# Fitting a nanobody to a DUF3145 surface

A surface rich in glutamate and arginine poses a chemical problem: its charged groups are well served by water, and a binder must compensate for any water it displaces. The site considered here, on a DUF3145 domain-containing protein from Actinomycetes, combined such residues with small hydrophobic patches and exposed loop backbone. The binder was a 125-residue nanobody. All structures and binding effects described here were computed, and none was measured.

Target sequence: MTQGVLYVHSAPRALTPHIEWAASGVLSVPARIRWEDQPVGRGLQRAEMTWRGREDTGARLVSALRGMHEVRFEVTQESTAAVDGARWSCTPELGIHHAATDHAGNIVLTEDHVRGCMERAGDDPAALRRELGIALGSPWDEDLEIYRHAGEGVPMRWLHRVS

Starting nanobody: QVQLVESGGGSVQAGGSLRLSCAASGKTFSIFAMGWFRQAPGKEREGVAALIRMARSTYYADSVKGRFTVSLDNAKNTVYLQMNSLKPEDTALYYCAAKRGYSLDVFEEEYYNYWGQGTQVTVSA

Co-folded model of the target and the binder:
């Protein structure tokens, strides 16, 4: 058994019952999701839900939600003695990022992944930085940031400077 | 690279209030959680309050529930600890800390990557 969190940073209101249905199916119990308005856009909702389940639960949540257009979400799963943790994130623009995590929840990259980044970048330091950033999920983190904190003291000009 | 600077410590009589501040600088969007820890003289450092920066979740030690509130001002990259109804046993050096890892063990100090230098809170009877 492990645990984790489903973070829905943005979903159209019409999709919230579908997200609950999908999550309930994965968890085999009614998912009690507390939705609140997502101020980034009209008609958008956000939520977070802790879960407990088997070590395939995170992947099954991601699989159930990935086909839902316009949903922006993250799933974290804690490690066990037998299995590494994991982090997934998904945006419509970038698709799914997935990485293993250690006991503290830090992203880990395999040797082969790092070597692949180096080979694709060649002698270009900017390309290497981009490749490693993608491997660590930085573009997803940058895209999600405004949805994570909208309406909590974020100035309007902050919304124009995504970094 | 994230840097944390605490402020707001001081002396207060029992029953009083203080607000601690922790200003964060650097690549703060990589931070998953921020927490407050404290160490009283002769005791081990303990977790006090934490929040998940990318979400709305907050966590509190049983000894401070209902008296302390942790909050985030994302525009200023500043975490606050509002401490009300202070007691002499709250006297300690208070540290702000931040972690990148996604573990929900928010009071496990070994998982925290960045630490401030601490600010002293003294509560007199």
């Amino acid at each position: 058994m492990t645990q984790g969190v489903l973070y829905v940073h943005s979903a159209p209101r019409a999709l919230t019952p579908h997200i609950e249905w999908a999550a309930s199916g994965v968890l085999s119990v009614p998912a009690r999701i507390r939705w609140e308005d997502q101020p980034v856009g009209r008609g958008l909702q956000r939520a977070e839900m802790t879960w407990r389940g088997r070590e395939d639960t995170g992947a099954r949540l991601v699989s159930a939600l990935r086909g839902m257009h316009e949903v922006r979400f993250e799933v974290t799963q804690e490690s066990t003695a037998a299995v590494d943790g994991a982090r997934w994130s998904c945006t419509p623009e970038l698709g799914i990022h997935h990485a293993a995590t250690d006991h503290a929840g830090n992203i880990v990259l395999t040797e082969d992944h790092v070597r692949g980044c180096m080979e694709r970048a060649g002698d270009d330091p900017a390309a290497l930085r981009r490749e490693l950033g993608i491997a660590l999920g930085s573009p997803w983190d940058e895209d999600l940031e405004i949805y994570r904190h909208a309406g909590e003291g974020v100035p309007m000009r902050w919304l124009h400077r995504v970094s | 690279q994230v840097q944390l600077v605490e402020s707001g410590g001081g002396s207060v009589q029992a029953g009083g209030s203080l607000r601690l501040s922790c200003a964060a600088s650097g690549k703060t969007f990589s931070i998953f959680a921020m927490g407050w820890f404290r160490q009283a003289p002769g005791k081990e450092r303990e977790g006090v309050a934490a929040l998940i920066r990318m979400a709305r979740s907050t966590y509190y030690a049983d000894s401070v529930k209902g008296r302390f509130t942790v909050s985030l001002d994302n525009a200023k990259n500043t975490v606050y600890l509002q401490m009300n109804s202070l007691k002499p046993e709250d006297t300690a050096l208070y540290y702000c800390a931040a972690k990148r890892g996604y573990s929900l063990d928010v009071f496990e100090e070994e998982y925290y990557n960045y630490w401030g230098q601490g600010t002293q809170v003294t509560v007199s009877a």

Residues are numbered sequentially along each chain, without an antibody numbering scheme. Each design was made from the current lead, the best sequence up to that point, and compared with it. Every replacement was in the binder, whose three variable loops are called CDR1, CDR2 and CDR3.

## CDR2 and CDR3 across the site

The first design combined Met54→Trp and Arg56→Tyr in CDR2. Met54 had rested against target Tyr7, Glu74 and Arg148, while Arg56 formed salt bridges with target Glu36 and Glu152 and lay near the like-charged Arg46. With both replacements in the sequence, predicted affinity was essentially unchanged, and the starting nanobody remained the lead. Trp54 kept the methionine's partners, reached target His9 and made a backbone hydrogen bond with target Arg46. Tyr56 packed on target Glu36 and hydrogen-bonded to the backbone of Ala150 and Gly151. These gains may have offset the lost salt bridges.

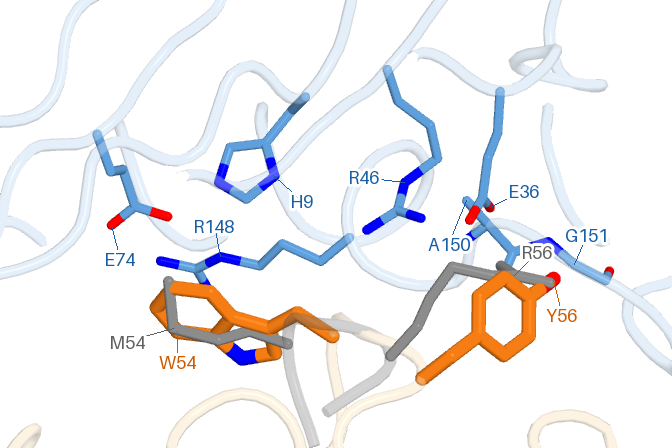
Met54→Trp and Arg56→Tyr near target His9, Glu36, Arg46, Glu74 and Arg148, with old side chains gray, new ones orange and target residues blue. In every panel, a dashed line is a polar contact in that particular model; a bond that most other predictions lack is treated as absent in the text.

In CDR3, Gly101→Leu was paired with Tyr111→Phe. The glycine's backbone had hydrogen-bonded to target Asn106, and the tyrosine lay against target His103 and Ala104. Against the current lead, the pair sharply lowered predicted affinity. No reliable binding arrangement emerged. Leucine may have crowded a close backbone approach, or the tyrosine hydroxyl may have mattered.

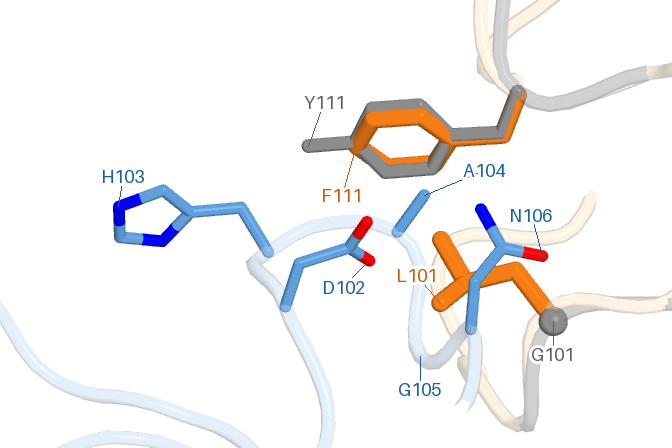
Gly101→Leu and Tyr111→Phe, overlaid on the earlier pose beside target His103, Ala104 and Asn106.

The next design joined Leu51→Tyr to Met54→Trp. Leu51 had no persistent target contact, and Met54 lay on target Tyr7, Glu74 and Arg148. This combination was predicted to enhance affinity, and it became the current lead. Tyr51 also stayed clear of the target, while Trp54 added target Arg87 to its partners. The binder shifted, bringing its Phe29 onto target Glu145 and easing its Arg53 away from target Arg148. A broad indole ring plausibly suited the flat faces of tyrosine and arginine. However, Trp54 had brought no net predicted gain alongside Tyr56, and neither replacement was tested alone.

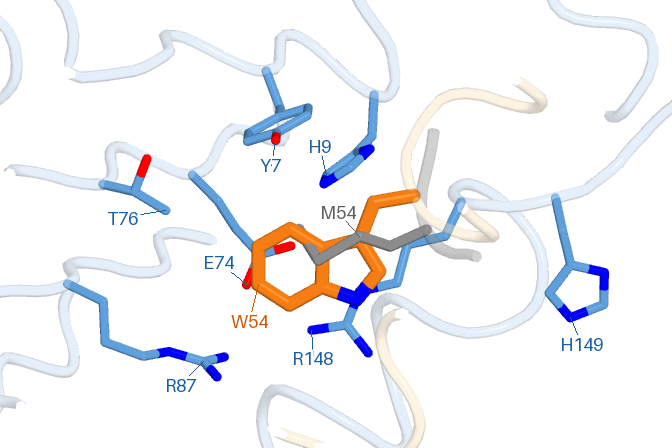
Met54→Trp among target Tyr7, Glu74, Arg87 and Arg148.

## The loop around target Ala104 and the CDR2 polar contacts

Tyr111→Trp enlarged a ring that had packed on target Ala104. Relative to the current lead, it greatly reduced predicted binding. The model could not place this binder with confidence. Since nothing else changed, the result suggested that the space beside the target loop suited tyrosine's particular shape or hydroxyl.

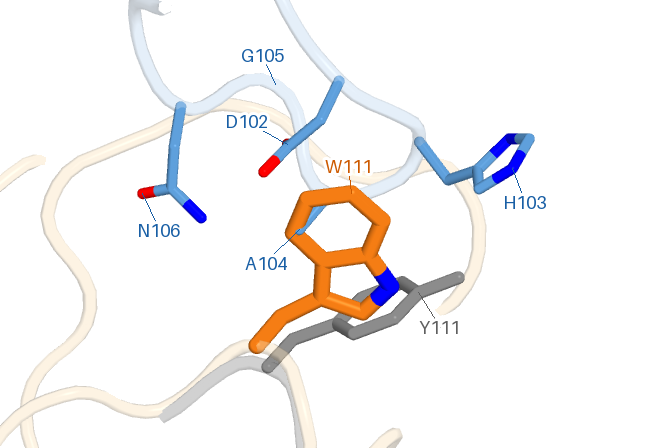
Tyr111→Trp, overlaid on the earlier pose near target His103 and Ala104.

Arg56→Asn was then combined with Gly101→Thr. Arg56 had paired with target Glu36 and packed on Arg46 and His149, while Gly101 bonded through its backbone to target Asn106. The computed affinity trailed far behind that of the current lead, and the bound orientation was uncertain. Asparagine lacked the reach of arginine or tyrosine, and threonine put a branched side chain where there had been none. Either could have been responsible.

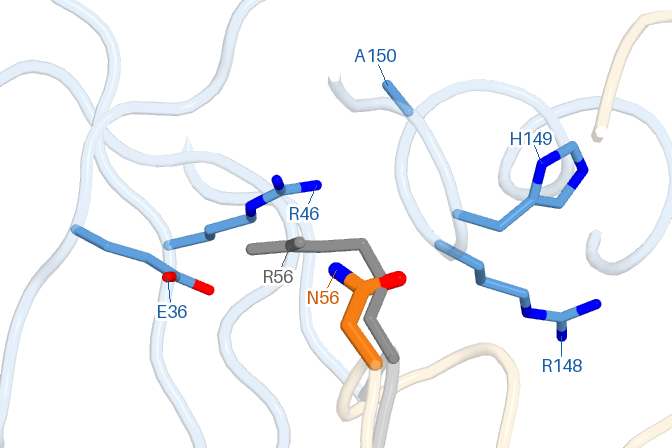
Arg56→Asn, overlaid on the earlier pose near target Glu36, Arg46 and His149.

Leu104→Ile and Asn113→Ser altered two peripheral CDR3 residues. The leucine had only grazed target Val5 and Tyr7, and the asparagine just reached target Asn106. Together, the replacements strongly disfavored binding in the prediction. Ile104 packed on target Glu78 and made a backbone hydrogen bond to it, while Ser113 had no lasting contact. The binder moved, its Gly101 lost the bond to target Asn106, and its Tyr102 no longer packed on target Arg87 and Thr101. The original residues may therefore have helped hold CDR3 in shape.

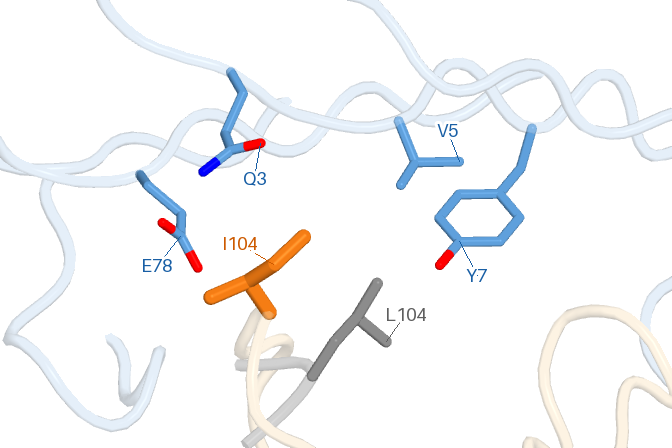
Leu104→Ile near target Val5, Tyr7 and Glu78.

Another design carried Ser57→Ala and Tyr111→Gly. The serine had hydrogen-bonded to target Glu48, and the tyrosine covered target Ala104. Once these were in the sequence, predicted affinity was much lower, and no dependable complex was obtained. Removing a hydrogen-bond donor and an entire ring could each have been costly.

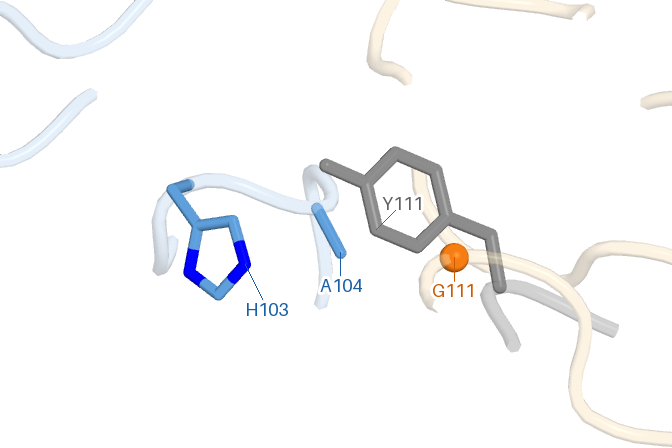
Tyr111→Gly beside target His103 and Ala104.

Arg56→Asn was also tried with Tyr102→Phe. Arg56 had supplied the salt bridge to target Glu36. Tyr102 had nestled among target Thr76, Gln77, Arg87, Thr101 and Gly105, hydrogen-bonding to Thr101 and the backbone of Gln77 and Ala86. With the current lead as the baseline, the pair lowered modelled affinity steeply and left the pose unresolved. Phenylalanine could not reproduce those side-chain hydrogen bonds, a plausible cause, although Asn56 may also have contributed.

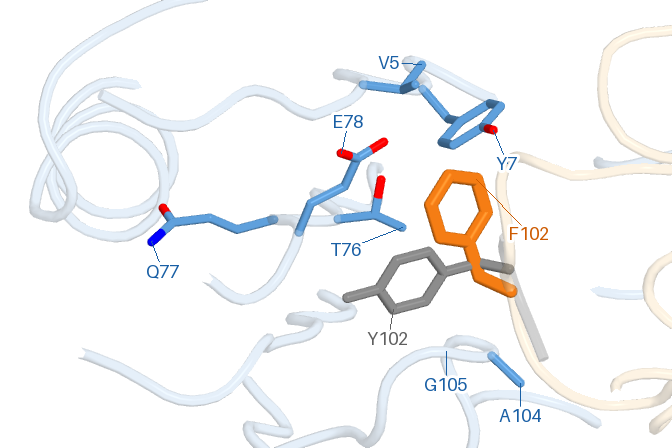
Tyr102→Phe, overlaid on the earlier pose among target Thr76, Gln77 and Gly105.

Ser103→Gln and Leu104→Asn changed adjacent residues. Ser103 had packed on target Ala104 and bonded to it backbone to backbone, while Leu104 brushed target Val5 and Tyr7. This design was predicted to reduce affinity severely, and it had no trustworthy pose. Glutamine may have been too long for the close backbone pairing, and asparagine may have lacked leucine's ability to support the loop.

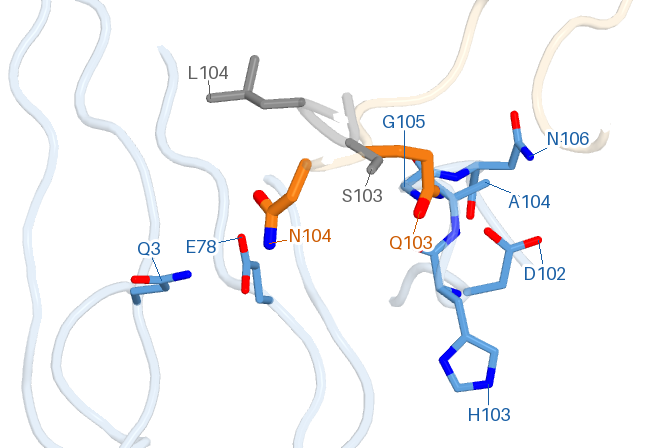
Ser103→Gln and Leu104→Asn, overlaid on the earlier pose near target Glu78, His103 and Ala104.

Arg53→Asn came with Gly101→Arg. Arg53 had formed a salt bridge with target Glu145 and a hydrogen bond with His149, and Gly101 adjoined target Asn106. Their effect on predicted binding was a large reduction, with no settled placement on the target. The lost salt bridge offered one explanation. Crowding at binder position 101 offered another, consistent with the leucine and threonine designs, though each of those also contained a second replacement.

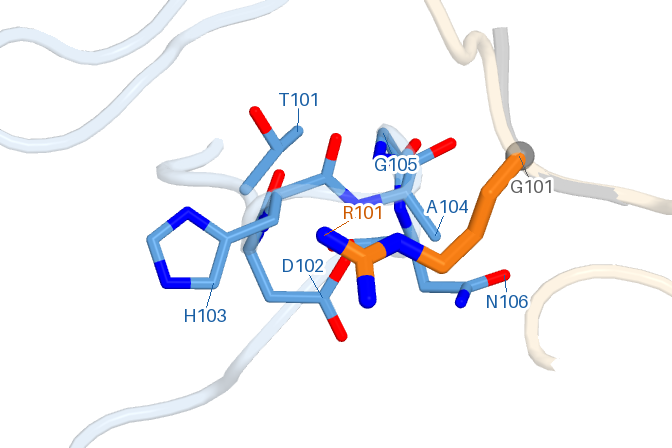
Gly101→Arg, overlaid on the earlier pose beside target Ala104, Gly105 and Asn106.

## CDR1 and the acidic helix

Phe29→Tyr was paired with Ser57→Asn. Phe29 had lain along target Asp141, Glu142 and Glu145, with a backbone hydrogen bond to Arg148, and Ser57 bonded to target Glu48. The predicted affinity exceeded that of the current lead, so both replacements joined Tyr51 and Trp54. Each new residue kept its predecessor's contacts. A hydroxyl may have suited the acidic helix, or an amide may have met Glu48 more comfortably, but the contacts did not distinguish these possibilities.

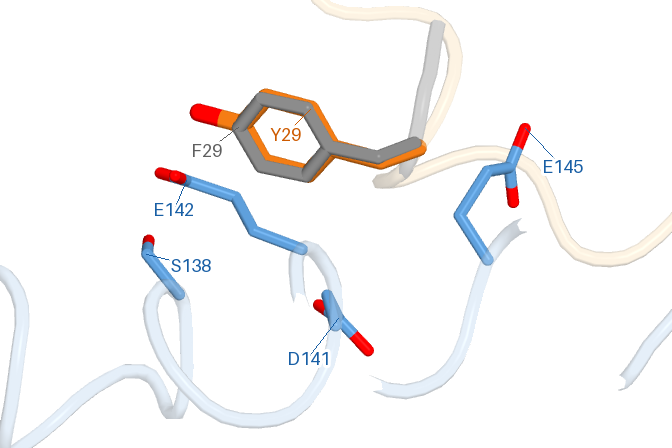
Phe29→Tyr beside target Ser138, Asp141, Glu142 and Glu145.

Ile31→Leu changed a CDR1 residue with no sustained target contact. It favored binding in the prediction and was carried forward into the lead. Leu31 made no sustained contact either, so the contacts did not explain the gain. An effect on loop shape was possible.

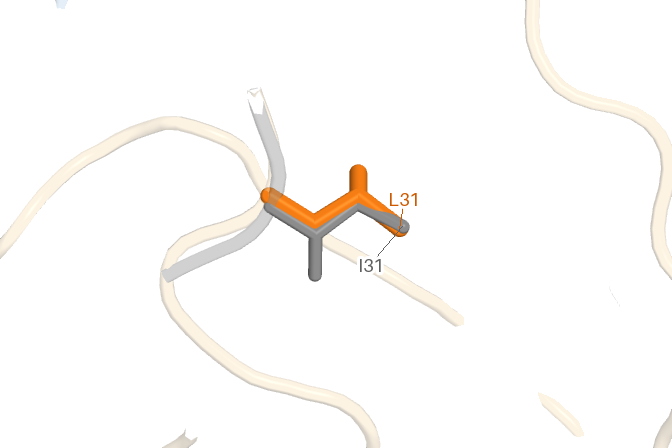
Ile31→Leu, with no target residue near enough to be drawn.

Tyr29→Lys exchanged the ring lying on target Asp141, Glu142 and Glu145 for a positive charge. With lysine in place, predicted affinity was far lower, and the binder could not be reliably positioned. Although the charges appeared complementary, both phenylalanine and tyrosine had been accommodated here, suggesting that aromatic packing mattered more than charge.

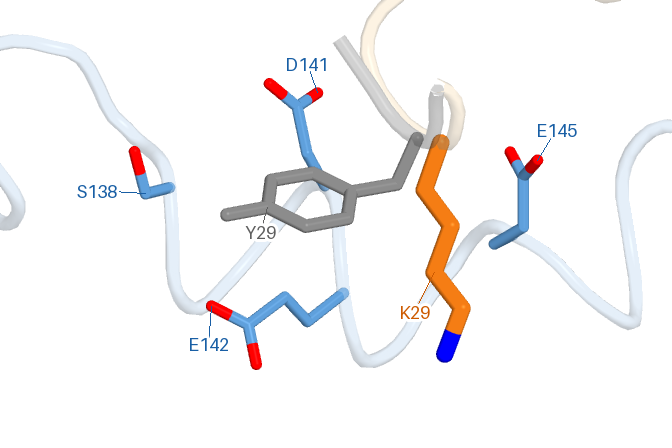
Tyr29→Lys, overlaid on the earlier pose beside target Asp141, Glu142 and Glu145.

## Charge in CDR3

Lys99→Glu reversed the charge of a residue that had only skimmed target Ala104. Against the current lead, it lowered computed affinity drastically, leaving no credible pose. So light a contact did not explain the loss. Glutamate may have disturbed CDR3 or been repelled by the largely acidic site.

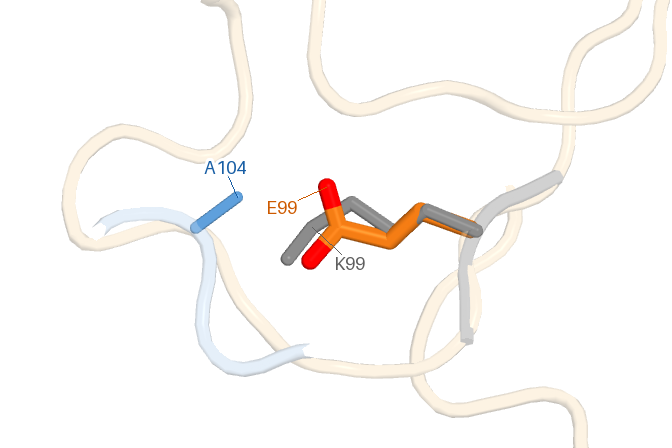
Lys99→Glu, overlaid on the earlier pose near target Ala104.

Tyr102→Arg replaced the ring held among target Thr76, Gln77, Arg87, Thr101 and Gly105. It was predicted to reduce affinity greatly. Arg102 retained backbone pairing with the target loop and gained a salt bridge to target Asp141, but sat near the positive Arg87 and lost the hydrogen bonds to Gln77, Ala86 and Thr101. The binder's Trp54 also lost contact with target Arg87. As with the phenylalanine design, the result suggested that this pocket favored a ring and hydroxyl together.

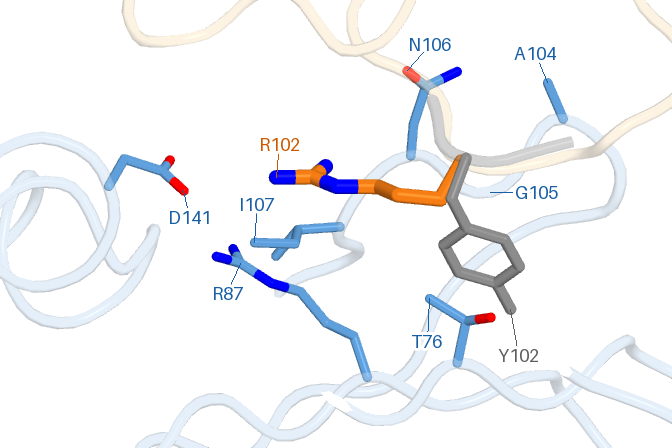
Tyr102→Arg among target Thr76, Arg87, Gly105 and Asp141.

## What this target wants from a binder

The best design carried Phe29→Tyr, Ile31→Leu, Leu51→Tyr, Met54→Trp and Ser57→Asn. It was predicted to bind far better than the starting nanobody, with a confidently modelled interface.

Final nanobody: QVQLVESGGGSVQAGGSLRLSCAASGKTYSLFAMGWFRQAPGKEREGVAAYIRWARNTYYADSVKGRFTVSLDNAKNTVYLQMNSLKPEDTALYYCAAKRGYSLDVFEEEYYNYWGQGTQVTVSA

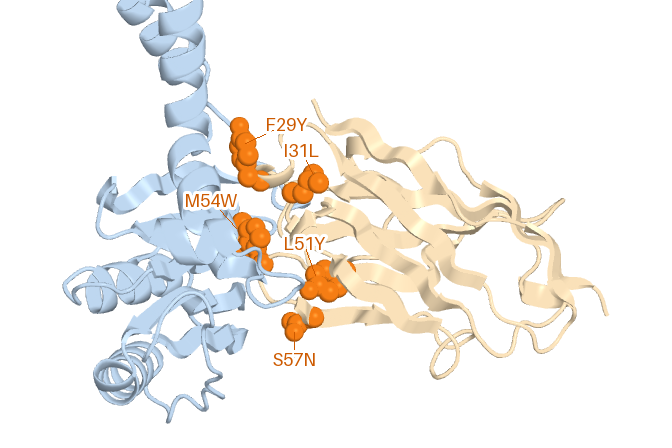
The whole final complex, with the target pale blue, the binder pale orange and side chains that differ from the start shown as orange spheres.

The predictions favored aromatic residues spread across the site: binder Tyr29 on the acidic helix, Trp54 against target Tyr7 and the nearby arginines, Tyr102 in its polar pocket, and Tyr111 on target His103 and Ala104. Around them, the favored design kept Arg53 for target Glu145, a long side chain at position 56 near target Glu36, and a hydrogen-bond donor at 57 for target Glu48. Small residues at binder positions 101 and 103 appeared to allow backbone bonding to the target loop, although evidence for these and for the CDR2 preferences came from paired replacements.

The predictions argued most directly against lysine at binder position 29, glutamate at 99, arginine at 102 and tryptophan at 111. More generally, they favored preserving CDR3, including its lightly contacting residues, and keeping well-seated rings even where an opposite charge on the target invited a salt bridge.